Engineer: The target is a DUF2087 domain-containing protein from Bacillota, possibly just one domain of it. The site spans helices, strands and neighbouring loops.

Target sequence: MKNKNLDAFYQKMPFHIHQIPRKQEPRYMILTLAAAQLPDQELSEQELNAILKPMYEDFVELRRYLVDYGLLTRSRDGSCYHVVCPDLN

Starting antibody Fv: VH: QVQLVQSGAEVKKPGASVKVSCKASGYTFTDHNINWMRQAPGQGLEWMGWITPDSGLTTYADKFQGRVTFTLDTSISTAYMELSRLRSDDTAVYYCARIFNNWRNRYIDKWGQGTLVTVSS VL: DVVMTQSPLSLPVTLGQPASISCRSSQSLLLRKGIYFLHWYLQKPGQSPQLLIYLASNRAWGVPDRFSGSGSGTDFTLKISRVEAEDVGVYYCMQNLGLTHTFGQGTKLEIK

A model of the two together, with the target as the first chain:
């Protein structure tokens, strides 16, 4: 309902973003979908990039957005990344 | 240890602007986003938006879009909120807050003490 | 925007008795793997809000174990097993799954 035009920005299978939206609400929705594809584990930058590359042409921009919106954490030196996925216990 | 210390109370006339500061200490300023909220007298909390200190990316609530601006001075670990074209119903306590975000969690964990802004003729 | 609805809005409680506060969201707050982006805050009289419960059920550092959170999907509950005088204040639920962060209306807890 509130994301009727979202389908123009991505495909679900395999997950791929055609364009990151310029408006903040649909942008956040697309980024949330991308974050949902990430494994719940600590990743090196190289490991993370390998997962992001098939998702979006400018995977560096995608990675930066995921960090900026708080959907992905990055260590201070940028060597380790983890999707925001707390323990359920 | 982690502290967010805000600037003092302000009294403004309708049509003016106000700029509230929020100085962070006890953590690496660029690691966590800063939220801004307000609370009108006797009312609940209202979210205004957030800013990423790392990149300066801002997100504003629709109600405030066009009237509010978030800025930073990372050299002094300080965030700013400026609200323009003030009206009497902008009278509120304004809060900054840190979004704690690590590999397990995302939530607001620390709040500034609040800054009362009074708008009256 | 995700609308957060609390009940009751006013909660007089006898000291030492249990208290329960309900929070309902207009949309599921599930991100993935059963993670719910629903948090509880207490604003004591004259103070800024403080975190009590994060991600529906996790107590923040220093929060007494008489506070507990539960729920899933759209329905969440904060419980206080035995109310103490220091528990007086306004309790807010808040979601941050979506782009906007939205608060419930608040529940004012008072000792009667």
């Amino acid at each position: 309902m509130k994301n009727k035009n979202l389908d123009a920005f991505y495909q679900k299978m395999p997950f791929h973003i055609h364009q990151i939206p310029r408006k903040q609400e649909p942008r956040y929705m697309i980024l949330t979908l991308a974050a949902a594809q990430l494994p719940d584990q600590e990743l090196s930058e190289q490991e993370l990039n390998a997962i992001l590359k098939p998702m979006y042409e400018d995977f560096v921009e995608l990675r930066r957005y995921l960090v900026d919106y708080g959907l992905l954490t990055r260590s201070r030196d940028g060597s380790c990344y983890h999707v925001v996925c707390p323990d359920l216990n | 240890q982690v502290q967010l210390v805000q600037s003092g109370a302000e009294v403004k006339k309708p049509g003016a602007s106000v700029k509230v500061s929020c100085k962070a200490s006890g953590y690496t300023f660029t690691d966590h986003n800063i939220n801004w909220m307000r609370q009108a007298p006797g009312q609940g909390l209202e979210w205004m938006g957030w800013i990423t200190p790392d990149s300066g990316l801002t997100t504003y609530a629709d109600k405030f879009q066009g009237r509010v601006t978030f800025t930073l001075d990372t050299s002094i670990s300080t965030a700013y909120m400026e609200l323009s074209r003030l009206r009497s119903d902008d009278t509120a306590v304004y809060y900054c807050a840190r979004i704690f975000n690590n590999w397990r969690n995302r939530y607001i964990d620390k709040w500034g003490q609040g800054t009362l802004v009074t708008v009256s003729s | 925007d995700v609308v957060m609805t609390q009940s009751p809005l006013s909660l007089p409680v006898t000291l030492g008795q249990p208290a329960s506060i309900s929070c309902r969201s207009s949309q599921s707050l599930l991100l993935r793997k059963g993670i719910y982006f629903l948090h509880w805050y207490l604003q004591k009289p004259g103070q800024s809000p403080q975190l009590l419960i994060y991600l529906a059920s996790n107590r923040a550092w220093g929060v007494p174990d008489r506070f507990s959170g539960s729920g899933s999907g759209t329905d969440f509950t904060l419980k206080i097993s035995r109310v103490e005088a220091e528990d007086v204040g306004v309790y807010y639920c808040m979601q941050n799954l979506g782009l906007t962060h939205t608060f419930g209306q608040g529940t004012k807890l008072e000792i009667k």

Numbering is sequential along each chain. Where do the two meet?

Analyst: The heavy loops gather around target Asp68, Tyr69 and Gly70 and reach Arg76 and His82, while light CDR3 lies against target Gln24, Glu25 and Tyr28. All structures and outcomes here are computed, with no experiment behind them.

Engineer: What happens with heavy W103P plus light R32I?

Analyst: Heavy Trp103, in CDR3, rests on target His82, and light Arg32, in CDR1, grazes target Leu38, Asp40, Val83 and Cys85. Computed binding stays about level, so the start remains the running best. The antibody sits differently, with proline against target Ala35 and Val83 and isoleucine brushing Leu33. The new contacts may simply offset the old.

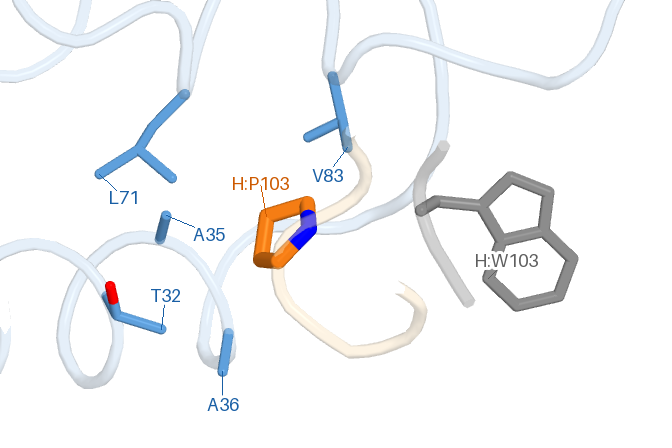
Heavy W103P near target Ala35 and Val83, with the old binder laid onto the new pose, the old side chain gray, the new orange and target residues blue. Dashes in these pictures mark polar contacts in a single prediction; the discussion ignores those that don't recur across predictions.

Engineer: And heavy L57N/R106Y?

Analyst: Heavy Leu57, in CDR2, lies against target Asp68 and Tyr69, and heavy Arg106, in CDR3, hydrogen-bonds to target Tyr28. The predicted effect is negative. No reliable pose emerges. Losing either the nonpolar packing or arginine's bonding could be responsible.

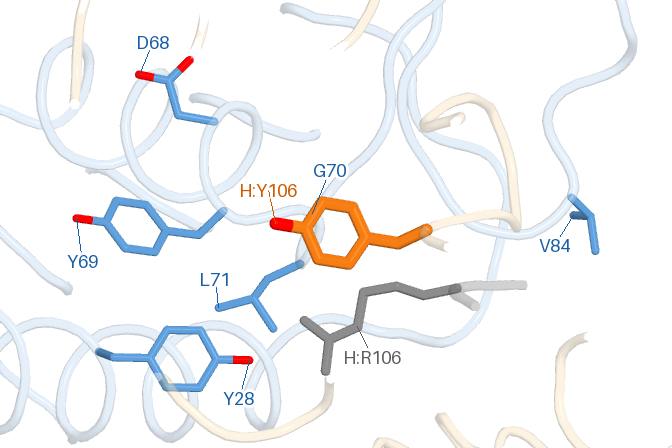
Heavy R106Y with target Tyr28, Tyr69 and Gly70.

Engineer: What about heavy T52V?

Analyst: Heavy Thr52, in CDR2, sits against target Asp68. Computed binding goes up, making this the running best. Valine keeps that contact and swaps a hydroxyl for a methyl, which may avoid burying a polar group without a partner.

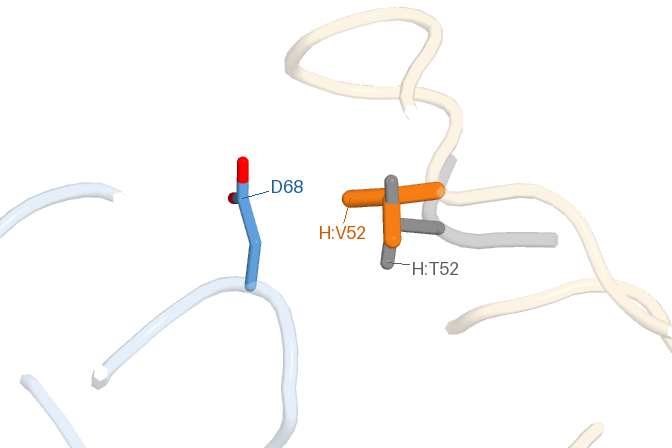
Heavy T52V beside target Asp68.

Engineer: On that background, what does light L99K do?

Analyst: Light Leu99, in CDR3, nestles among target Gln24, Glu25, Tyr28 and Tyr69. The predicted effect is strongly negative, and the pose becomes uncertain. A charged amine is probably costly to bury beside two aromatic rings, even with a glutamate nearby.

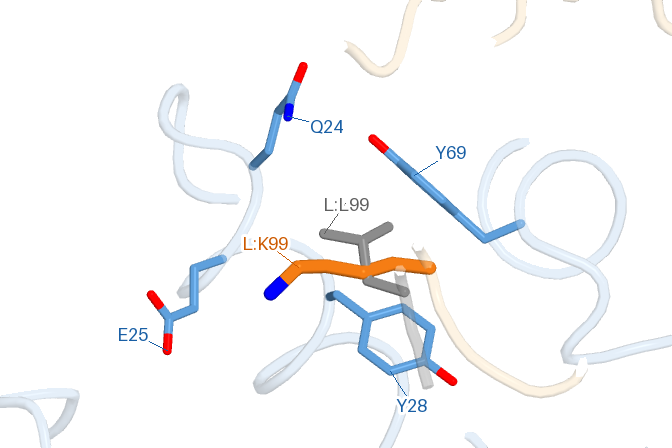
Light L99K among target Gln24, Glu25, Tyr28 and Tyr69.

Engineer: How does heavy L57I fare?

Analyst: The leucine contacts target Asp68 and Tyr69. With isoleucine, computed binding goes down. It keeps both contacts and adds target Tyr65, so the contacts don't explain the drop. Branching nearer the backbone may fit less comfortably.

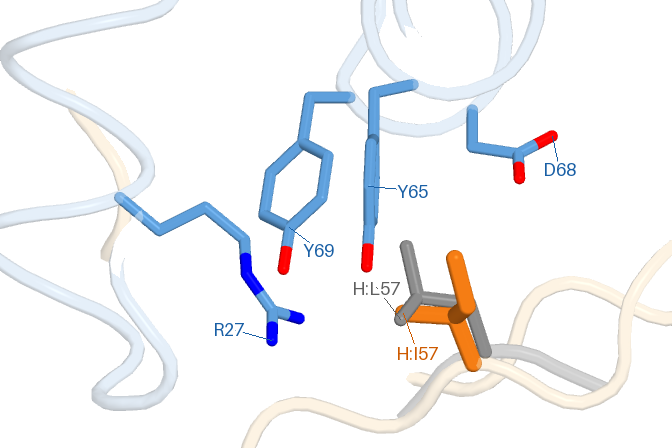
Heavy L57I with target Tyr65, Asp68 and Tyr69.

Engineer: What comes of heavy D54K?

Analyst: In the running best, heavy Asp54 of CDR2 forms a salt bridge with target Arg74. Computed binding goes down sharply. There is no dependable pose to inspect, but lysine plausibly turns attraction into repulsion.

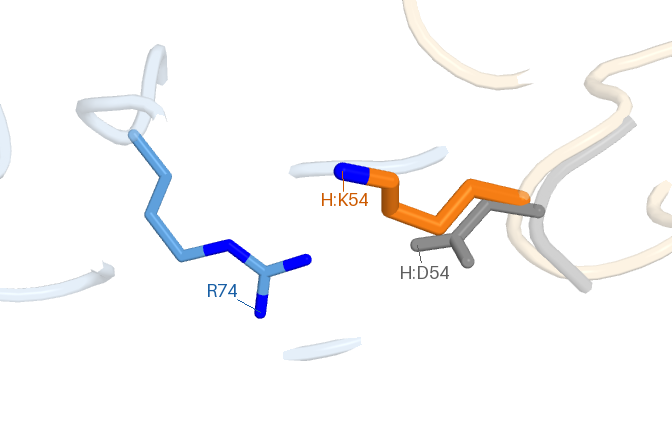
Heavy D54K near target Arg74, with the variant laid onto the earlier pose.

Engineer: And heavy L57F?

Analyst: This again replaces the leucine against target Asp68 and Tyr69. The predicted effect is neutral. Phenylalanine touches both, while the backbone of heavy framework Tyr60 loses its hydrogen bond to target Gln24. The ring seems tolerated without adding anything, and leucine stays.

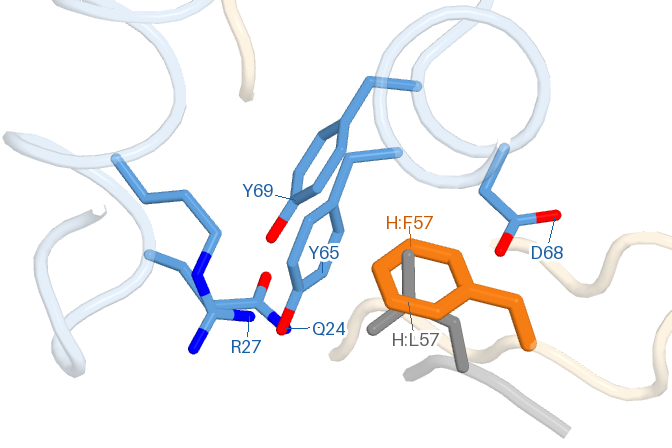
Heavy L57F with target Gln24, Asp68 and Tyr69.

Engineer: What if the step is heavy L57F/R104K?

Analyst: The leucine has those same partners, and heavy Arg104, in CDR3, has no stable one. Computed binding hardly moves, so neither replacement is kept. Phenylalanine packs as before, lysine finds no lasting contact, and the backbone bond to target Gln24 passes from heavy Tyr60 to Thr58, apparently an even trade.

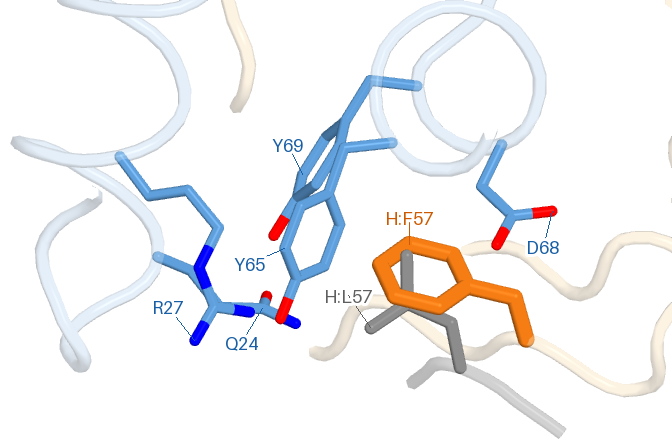
Heavy L57F, from the paired replacement, with target Gln24, Asp68 and Tyr69.

Engineer: What does light G98M do?

Analyst: Light Gly98, in CDR3, just brushes target Tyr28. The prediction is essentially unchanged, and glycine stays. Methionine also only grazes that ring, so its bulk seems to go unused. Elsewhere, heavy Thr28 gains a hydrogen bond to target Arg76 and light Leu31 leaves target Val84.

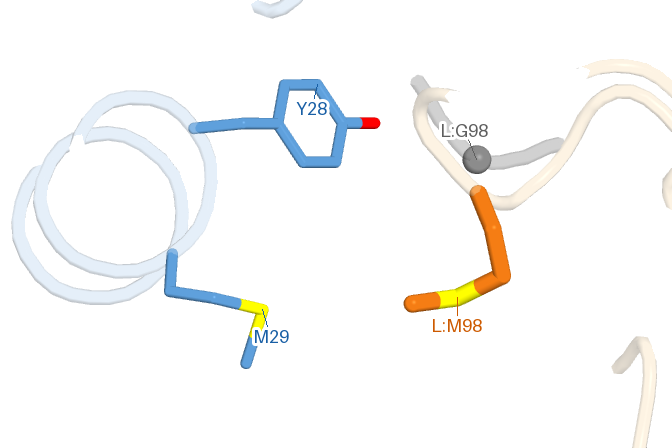
Light G98M near target Tyr28 and Met29.

Engineer: And heavy W103E?

Analyst: Heavy Trp103 now hydrogen-bonds through its backbone to target Thr73. Computed binding holds steady, and tryptophan stays. Glutamate makes the same bond, suggesting the side chain matters little in this pose.

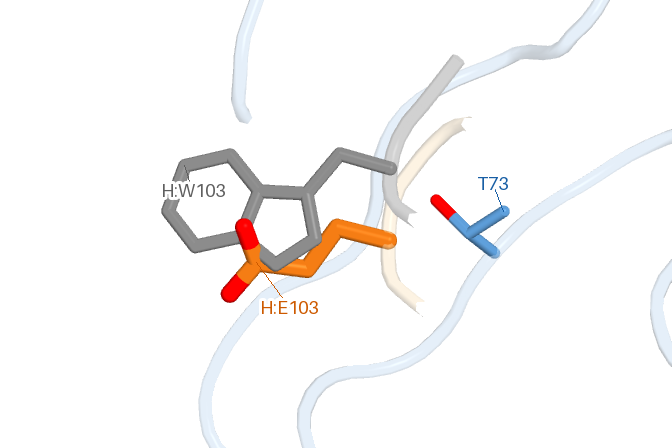
Heavy W103E beside target Thr73.

Engineer: How about heavy N105S with light G98H?

Analyst: Heavy Asn105, in CDR3, has no persistent contact, and light Gly98 skims target Tyr28. The predicted effect is positive, and both replacements enter the running best. Serine lightly touches target Val84 and Cys85, as histidine does Tyr28. Heavy Arg106 regains its bond to target Tyr28. Light Arg32 trades a salt bridge with target Asp40 for a hydrogen bond to the Ala35 backbone, and light Leu31 leaves target Pro86. The benefit may be indirect, and neither replacement can be credited alone.

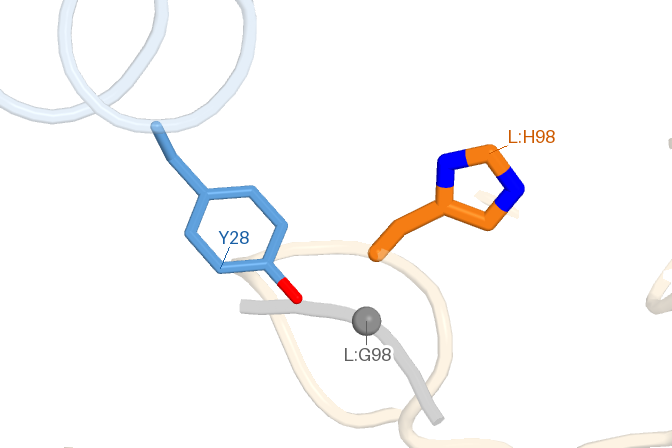
Light G98H beside target Tyr28.

Engineer: From there, what does light L99P do?

Analyst: The leucine still contacts target Gln24, Glu25, Tyr28 and Tyr69. Computed binding goes far down, with no trustworthy pose. Proline is shorter and constrains the backbone. Like lysine, it probably cannot reproduce leucine's nonpolar fit.

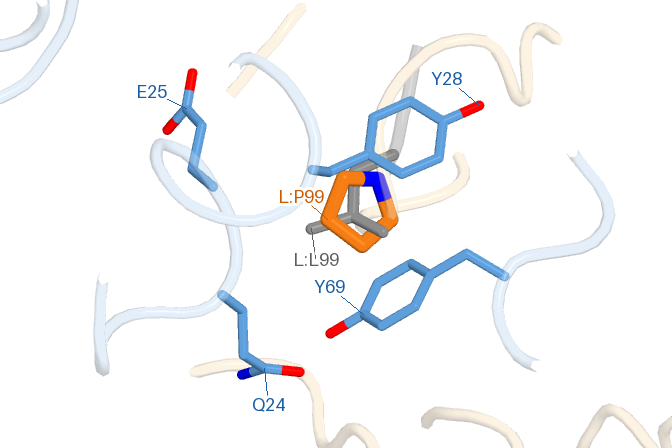
Light L99P among target Gln24, Glu25, Tyr28 and Tyr69.

Engineer: And next door, light T100P?

Analyst: Light Thr100 only grazes target Glu25. The predicted effect is strongly negative. Proline has no stable contact, and light Leu99 loses target Gln24 and Tyr69, although heavy Thr59 picks up the glutamine. Proline likely distorts the loop that positions the leucine.

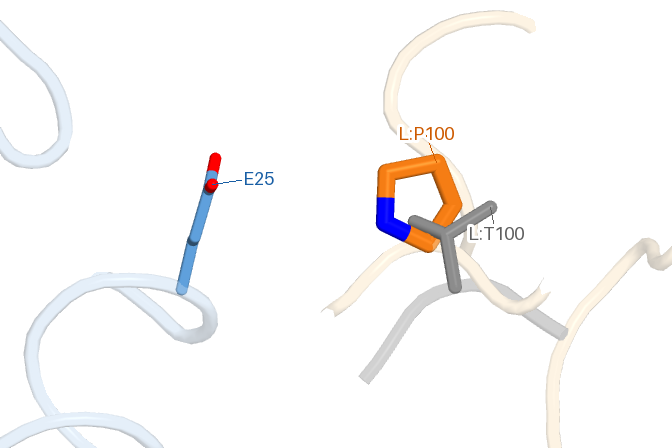
Light T100P near target Glu25.

Engineer: What about heavy R106F?

Analyst: The arginine hydrogen-bonds to target Tyr28 and the Gly70 backbone. Computed binding goes down steeply. Phenylalanine rests on that glycine, but its ring cannot donate those bonds, which probably explains the drop. Light Arg32 also loses its bond to target Ala35, and new packing of heavy Trp103 on target Glu42, Cys80 and Tyr81 does not compensate.

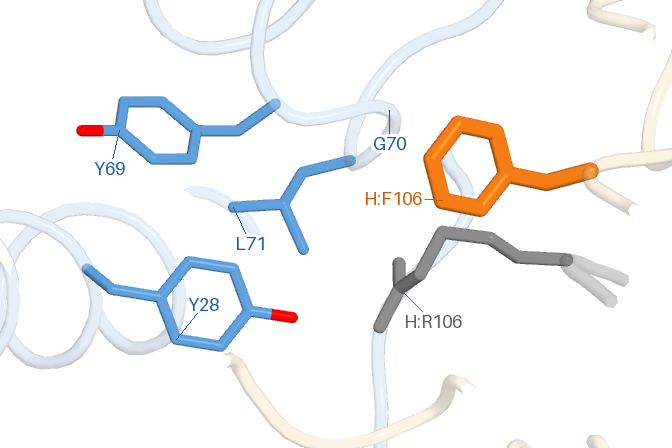
Heavy R106F with target Tyr28, Tyr69 and Gly70.

Engineer: How does heavy N33Y compare?

Analyst: Heavy Asn33, in CDR1, hydrogen-bonds to the backbone of target Asp68. Here the predicted effect is negative. Tyrosine bonds to the backbones of target Val67 and Asp68, and light Arg32 and Leu97 gain packing on target Asp40 and Pro86, respectively. However, heavy Arg106 loses its bond to target Tyr28, and light Arg32 its bond to target Ala35. The larger ring may nudge the interface out of register.

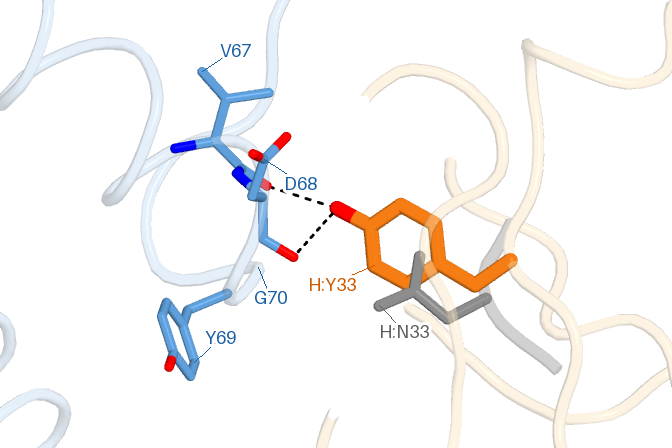
Heavy N33Y beside target Val67 and Asp68.

Engineer: And heavy N102G?

Analyst: Heavy Asn102, in CDR3, makes glancing contact with target Thr73 and Val84. Computed binding goes up greatly, giving a new running best. Glycine merely brushes target Thr73, but the pose shifts and heavy Trp103 settles onto target Glu42, Thr73 and Arg74. Hydrogen bonds from heavy Asn33, heavy Arg106 and light Arg32 to target Asp68, Tyr28 and Ala35, respectively, are lost. Glycine's backbone freedom probably lets the loop lie against the strands.

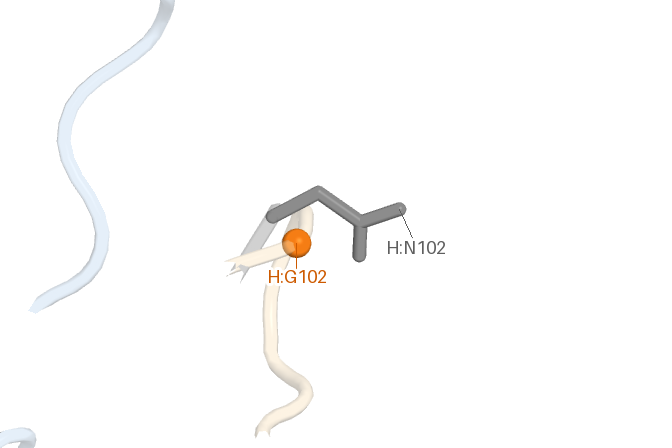
Heavy N102G, with the old binder laid onto the new pose.

Engineer: Which design ranks highest overall?

Analyst: The one carrying heavy T52V/N102G/N105S and light G98H. Its predicted binding is far above the start's, and its interface is modelled with confidence.

Final sequence: VH: QVQLVQSGAEVKKPGASVKVSCKASGYTFTDHNINWMRQAPGQGLEWMGWIVPDSGLTTYADKFQGRVTFTLDTSISTAYMELSRLRSDDTAVYYCARIFNGWRSRYIDKWGQGTLVTVSS VL: DVVMTQSPLSLPVTLGQPASISCRSSQSLLLRKGIYFLHWYLQKPGQSPQLLIYLASNRAWGVPDRFSGSGSGTDFTLKISRVEAEDVGVYYCMQNLHLTHTFGQGTKLEIK

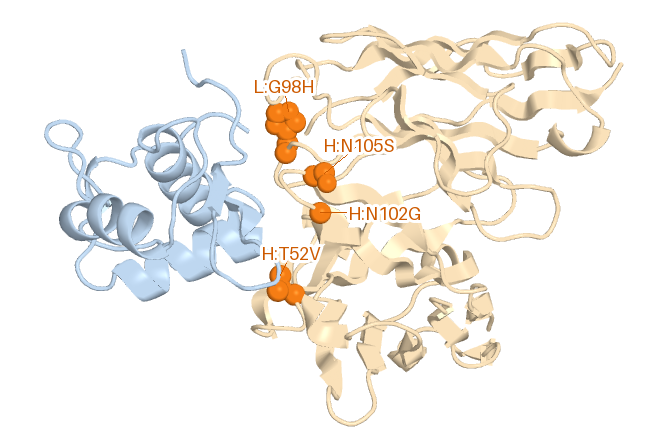
The whole final complex, with the target pale blue, the binder pale orange and side chains that differ from the start as orange spheres.

Engineer: So what does this target want from a binder?

Analyst: At the helices, the predictions favor nonpolar side chains: light Leu99 on target Tyr28 and Tyr69, and heavy Trp50, Val52 and Leu57 around target Asp68 and Tyr69. Hydrogen bonds flank them, from heavy Ser55 to target Asp68 and from heavy Arg106 to the target Gly70 backbone.

At the strands, they favor glycine at heavy 102. With it, heavy Trp103 spreads over target Thr73 to Ser75 and Cys80 to His82, and heavy Arg104 pairs with target Asp40 and bonds to His82. Nearby, light Arg32 bridges target Asp40 and Asp87, while nonpolar light Leu31, Phe37 and Leu97 cover target Val84 to Pro86.

They disfavor lysine at light 99 or heavy 54, proline at light 99 or 100, isoleucine at heavy 57, tyrosine at heavy 33 and phenylalanine at heavy 106.